Client: What chemical problem does this site pose?

Consultant: The target, a TIGR03067 domain-containing protein, presents mostly strand surface, where arginines and a loop lysine lie among valines, threonines and prolines. A binder must accommodate positive charge while covering nonpolar patches. Every structure and effect on binding here is computed, not measured.

Client: The target sequence is MARNSMVTAVLAVVLAGCAHASAGSAGVQPEPSASIAESSLAGHWQGTAWETGAHLIQGAAPIDVRLADDGTWRGTIGKASAAGTARMRKGRLVLTGTARTPDGRHDPVSYVLGGDSTRRWGEVVATFSGRPTHAEISLQKTSS

The starting nanobody is EVQLVESGGGLVQAGGSLRLSCVASGIDSSLDDAAWYRQPPGNERDWVATIFDDSTYYADSVKGRFTVSRDNAKNTLYLQMNSLEPEDTATYYCWDIFNRIWGQGTLVTVSS

Computed backbone of the complex, before any changes:
Amino acid sequence: MARNSMVTAVLAVVLAGCAHASAGSAGVQPEPSASIAESSLAGHWQGTAWETGAHLIQGAAPIDVRLADDGTWRGTIGKASAAGTARMRKGRLVLTGTARTPDGRHDPVSYVLGGDSTRRWGEVVATFSGRPTHAEISLQKTSS
Amino acid sequence: EVQLVESGGGLVQAGGSLRLSCVASGIDSSLDDAAWYRQPPGNERDWVATIFDDSTYYADSVKGRFTVSRDNAKNTLYLQMNSLEPEDTATYYCWDIFNRIWGQGTLVTVSS
Repeated sequence: MARNSMVTAVLAVVLAGCAHASAGSAGVQPEPSASIAESSLAGHWQGTAWETGAHLIQGAAPIDVRLADDGTWRGTIGKASAAGTARMRKGRLVLTGTARTPDGRHDPVSYVLGGDSTRRWGEVVATFSGRPTHAEISLQKTSS
Repeated sequence: EVQLVESGGGLVQAGGSLRLSCVASGIDSSLDDAAWYRQPPGNERDWVATIFDDSTYYADSVKGRFTVSRDNAKNTLYLQMNSLEPEDTATYYCWDIFNRIWGQGTLVTVSS
């Protein structure tokens, strides 16, 4: 059973996702979970998700979402409409919810992202073509 | 390190019910953000259900029949499976979203 996914050599451009996520620095104690508002994370976020190390997906999926101060988020992932809730946990932004594909299927969204108030990245389980895969997520806050 | 152990699988006739459990152990092993997946024989792993803090989400094929829940005192995630069908036959896996850890799976076989 040959399911080919075209994997473009996008990895050569990506610094953050492959920059050894969780490079937690010494010197600052990891600390209490801050709210989305306290972490200055609300806003418009754009970026991509793409499969790491395998040829199981149809290339990179664009991500375009708005995150509110109360932790709700909505937007698009690839061609799917998506929504859910987010919270901070141990310095990571956790976005969870579902994405509804154009054919009506609901796929999970479960992103755990390190970074700061303007850039976030991580390696997560994602769903492409109805199957879970590991993906690199890279997001940058743009103003809204 | 976090470890996840699933249990509760077995052979059941169509229309029956099972409850699966996933017990987490280890430092920082909370199952606040967790999911169930399943892998039918010879197929890819499919998403079943997610629990995220107080929210729950379900795949279309199991909605209304399966319920995910959590007992924080026992650090245990549950999947209540009702109205089982032969198509639900699979190895079921617990997934810790935050720590990115899979359990080893528990087999559910639904006979017609």

Numbering is sequential along each chain, with no antibody scheme. Binder D32, in CDR1, only grazes target R87 and R89. Is D32Y likely to reinforce the interaction?

Consultant: No, it is predicted to undermine it badly, leaving no reliable docked arrangement. Such light contacts explain little, though a bulky neutral ring may suit these arginines less than a small acid. The starting design stays.

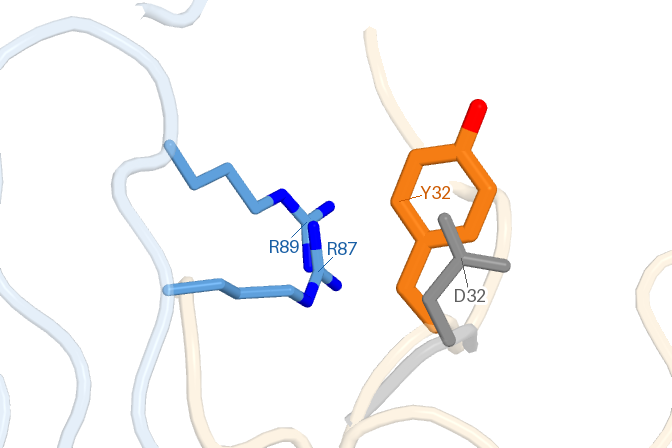
D32Y is overlaid on the earlier pose near R87 and R89, with the old side chain gray, the new one orange and target residues blue. The close-ups each come from a single predicted structure, whose polar contacts are dashed; the text counts only contacts that most of the models share.

Client: In CDR2, T50 brushes target T96 and P108, while F52 rests on T85, A86, R87, V94 and T96. Is the binder worse after T50V and F52H together?

Consultant: No, it is predicted to bind far better, and becomes the best design so far. The binder repositions: V50 skims target P108 and S110, and H52 sits against T96 and S110, hydrogen bonding to the latter. Binder S30 gains a hydrogen bond to target R89. A polar ring may suit this hydroxyl-bearing patch, but neither substitution can take the credit alone.

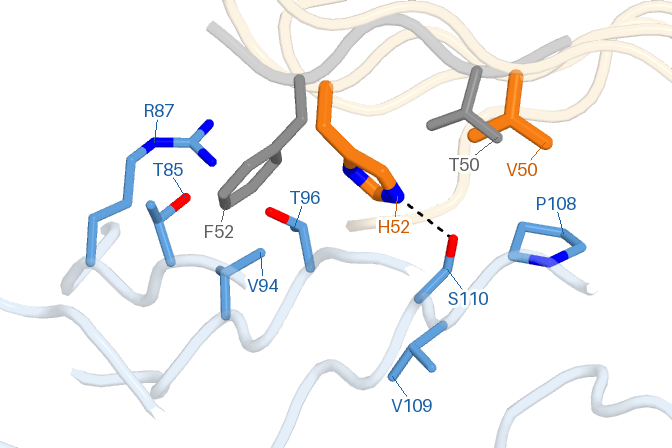
T50V and F52H are shown with target T85, R87, V94, T96, P108 and S110.

Client: D28, in CDR1, lies against target K90 and forms a salt bridge with it. Does D28L help or hurt?

Consultant: Neither, by prediction. Leucine hardly reaches K90, so the salt bridge seems dispensable, perhaps because water competes for it. D28 stays.

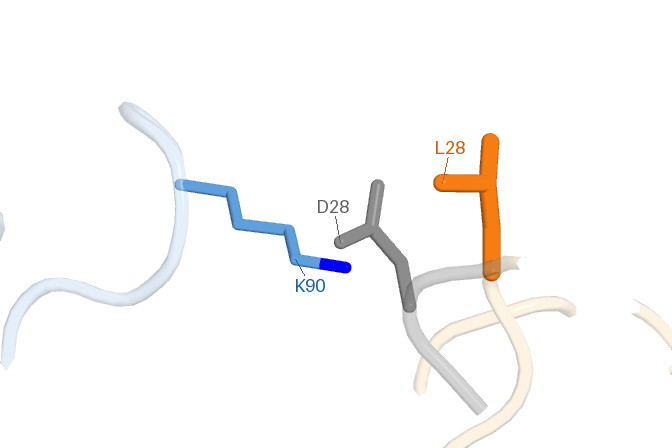
D28L is shown beside target K90.

Client: D33, also in CDR1, forms salt bridges with target R87 and R89. Is the D33Y variant predicted to bind more strongly?

Consultant: No, it appears to bind much more weakly. The binder shifts, tyrosine settles against target R89, V94 and T96, and binder D32 picks up R89. That apparently cannot replace an acid serving both arginines, so D33 is kept.

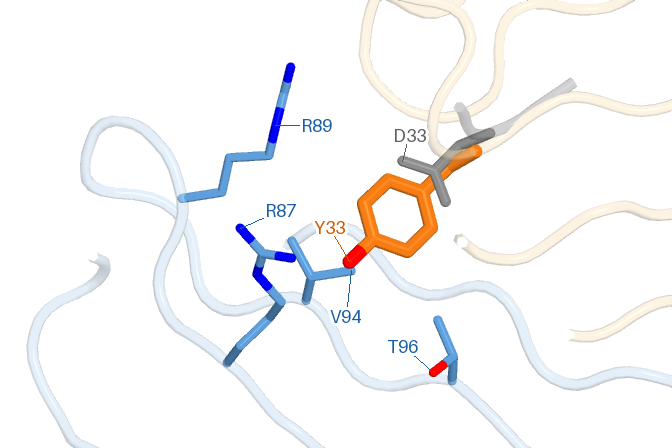
D33Y is shown with target R87, R89, V94 and T96.

Client: F98, in CDR3, nestles against target R89, K90, R92, V94 and V112. What is your verdict on F98K: help, hindrance or neither?

Consultant: A severe hindrance in the predictions, with no trustworthy binding mode. The ring probably fits the valines and the nonpolar stems of the basic side chains, whereas lysine brings positive charge to an already positive spot. F98 remains.

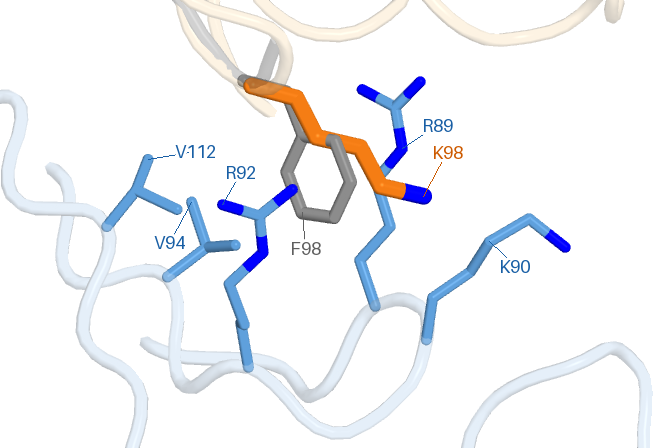
F98K is overlaid on the earlier pose among target R89, K90, R92, V94 and V112.

Client: H52 touches target T96 and S110 and hydrogen bonds to S110. Sort H52L: stronger binder, weaker binder or no change?

Consultant: A much weaker predicted binder. Leucine keeps T96 but cannot make the hydrogen bond, and as the pose moves, binder I97 also leaves target S110. Nonpolar bulk alone seems insufficient, and histidine stays.

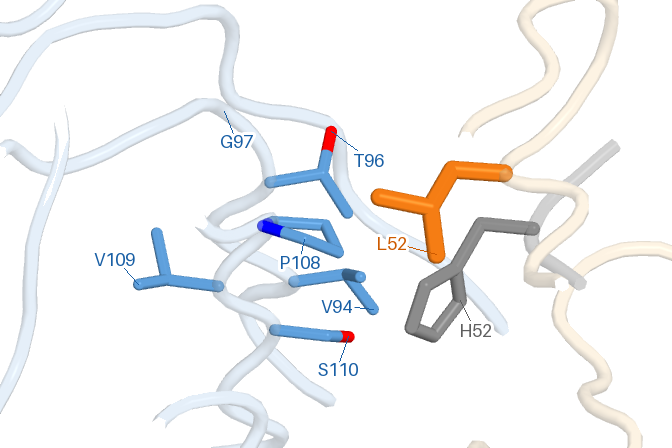
H52L is shown near target V94, T96 and S110.

Client: Back to D33 and its pairing with target R87 and R89. Is D33G likely to reinforce the interaction?

Consultant: No, it is likely to undermine it greatly. Glycine makes no lasting contact, the binder shifts, and its H52 trades target S110 for V94 and T96. Binder D32 again takes up R89 without rescuing the variant. Since small and large replacements both fare poorly, the missing charge is the probable cause. D33 stays.

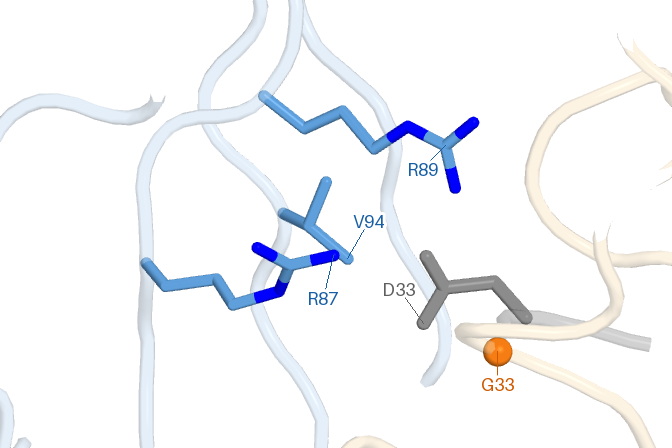
D33G is shown with target R87, R89 and V94.

Client: S55, in CDR2, has no persistent contact with the target. Is the binder worse after S55D?

Consultant: No, it is predicted to bind better, making this the best design so far. D55 merely grazes target T85, and binder V50 now presses on target P108. Those contacts hardly explain the gain; general attraction to a basic surface may contribute.

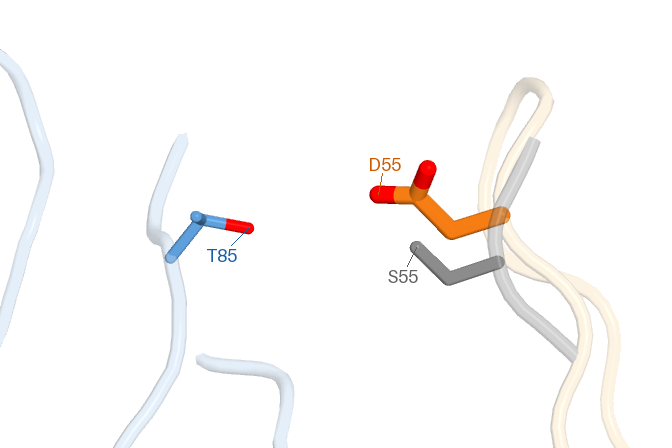
S55D is shown beside target T85.

Client: Besides filling its niche, F98 now hydrogen bonds to target R92 through its own backbone. Does F98Q help or hurt?

Consultant: It hurts greatly in the predictions, and no convincing complex emerges. Glutamine is neutral, so charge repulsion cannot be the whole story at this position. Losing the broad nonpolar ring would account for both results. F98 is retained.

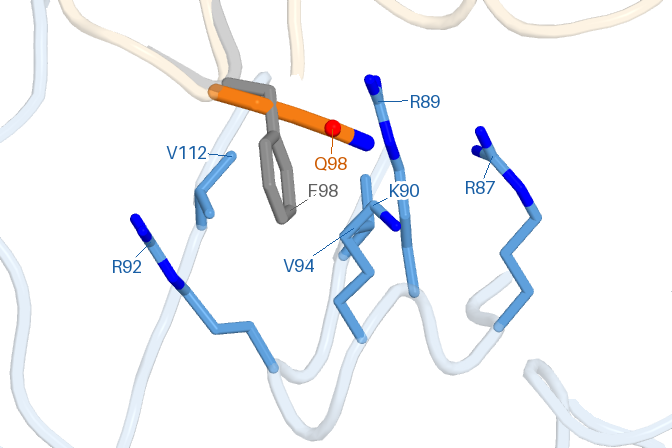
F98Q is overlaid on the earlier pose among target R89, K90, R92, V94 and V112.

Client: Y57, in CDR2, lies over target G97 and T98. Is the Y57D variant predicted to bind more strongly?

Consultant: Yes, it appears to, and becomes the best design so far. D57 hydrogen bonds to target H106, which binder W47 now also touches. Binder D53 gains a salt bridge to target R87 and binder W95 reaches target H134, although binder R100 loses its salt bridge to target E123. A short polar group may let the wider interface settle better.

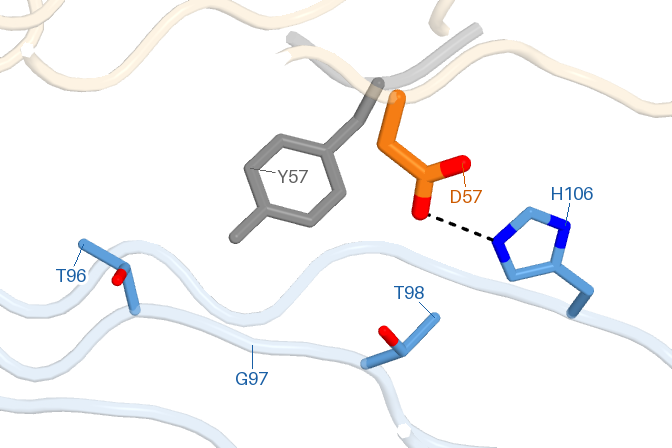
Y57D is shown with target T96, G97, T98 and H106.

Client: In CDR3, F98 still lies among target R89, K90, R92, V94 and V112, while N99 makes no stable contact. What is your verdict on F98L with N99D?

Consultant: A predicted hindrance, so neither is carried forward. Leucine keeps most of the ring's contacts but loses V94, and D99 just brushes target R92. Binder D53 gains a salt bridge to target R89, while binder S30 loses its hydrogen bonds there. Leucine may fill the niche incompletely, but the substitutions' effects cannot be separated.

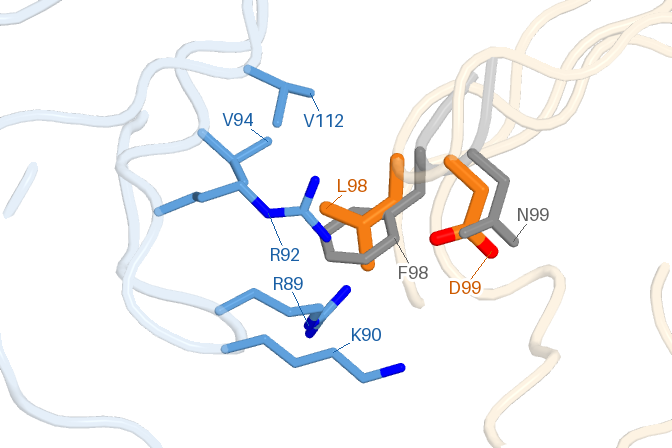
F98L and N99D are shown with target R89, K90, R92, V94 and V112.

Client: Given the basic residues and valines that F98 touches, sort F98D: stronger, weaker or no change?

Consultant: Far weaker by prediction, with no dependable placement on the target. Even complementary charge does not stand in for the ring, suggesting that this niche chiefly needs nonpolar coverage. Phenylalanine stays.

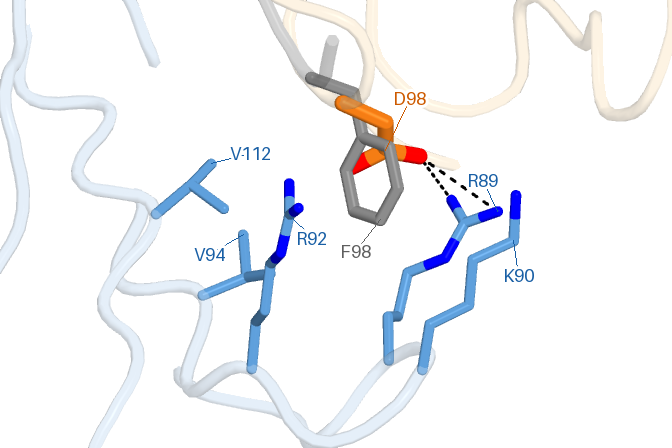
F98D is overlaid near target R89, K90, R92, V94 and V112.

Client: D33 still bridges target R87 and R89. Is D33S likely to reinforce the interaction?

Consultant: No, it is expected to undermine it severely. Serine scarcely meets R89, and the binder moves, pulling its framework Y37 off target V125 and its D46 off target P132. A small hydroxyl apparently cannot do the carboxylate's anchoring job, so D33 remains.

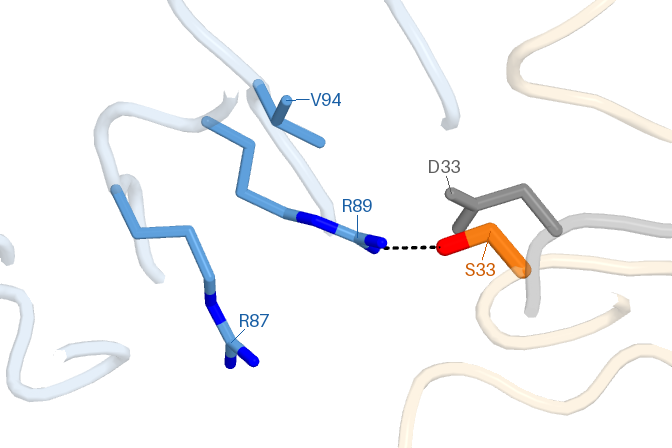
D33S is shown with target R87, R89 and V94.

Client: H52 still sits on target T96 and S110, with its hydrogen bond to S110. Is the binder worse after H52R?

Consultant: Yes, it is predicted to bind far worse. Arginine keeps T96 and hydrogen bonds to the backbone of target G97 and V109, but gives up S110, as leucine does. A compact ring engaging that serine seems more valuable than hydrogen bonds elsewhere. H52 is kept.

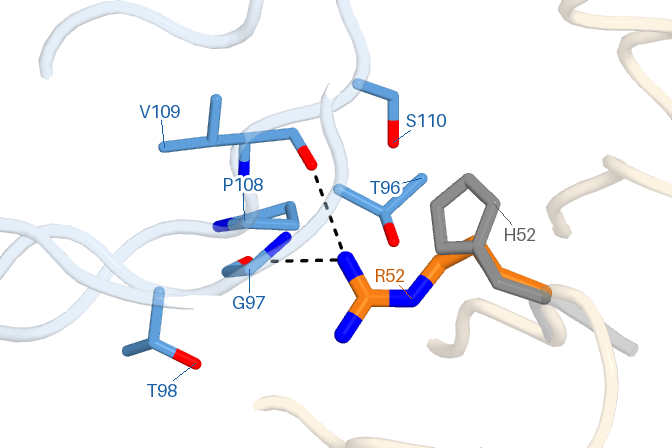
H52R is shown near target T96, G97, V109 and S110, with the old binder overlaid on the new pose.

Client: S30, in CDR1, hydrogen bonds to target R89 through both backbone and side chain. Does S30D help or hurt?

Consultant: Neither, as modelled. D30 forms salt bridges with target R89 and K90, and binder R100 gains a hydrogen bond to the backbone of target E123, but binder D53 loses its salt bridge to target R87. Gains and losses may cancel, so S30 stays.

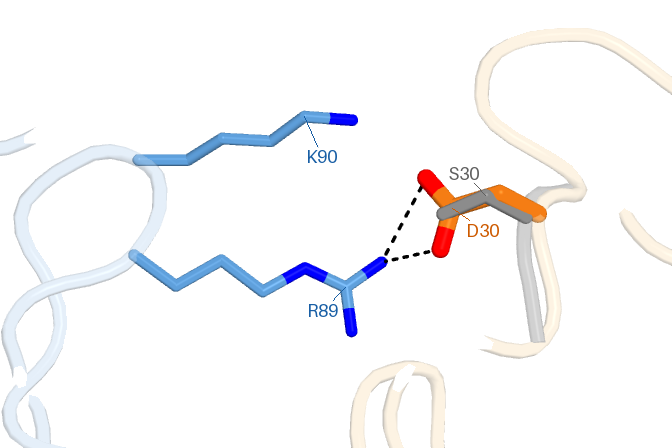
S30D is shown with target R89 and K90.

Client: Which design is best overall?

Consultant: The one carrying T50V, F52H, S55D and Y57D, which has a confidently modelled interface and is predicted to bind far better than the start.

Its sequence is EVQLVESGGGLVQAGGSLRLSCVASGIDSSLDDAAWYRQPPGNERDWVAVIHDDDTDYADSVKGRFTVSRDNAKNTLYLQMNSLEPEDTATYYCWDIFNRIWGQGTLVTVSS

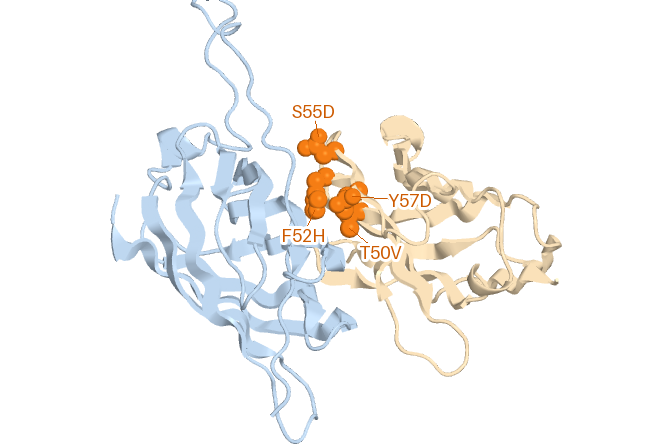
The final complex shows the target in pale blue, the binder in pale orange and side chains that differ from the start as orange spheres.

Client: What does this target want from a binder?

Consultant: The predictions favor an acid at binder position 33 facing target R87 and R89, phenylalanine at 98 covering V94, V112 and the neighboring basic side chains, and histidine at 52 engaging T96 and S110. They also favor aspartates at binder 55 and 57, the latter meeting target H106. V50 accompanies these, though its own contribution is unknown. Binder Y37, W47 and W95 cover the target around P132, P108 and V125, but no variant probes them.

The predictions argue against neutral replacements at binder 33, polar or charged ones at 98, leucine or arginine at 52, and tyrosine at 32. Negative charge appears useful only in particular places: removing it at 28 or adding it at 30 changes little, and at 98 it is no substitute for the ring.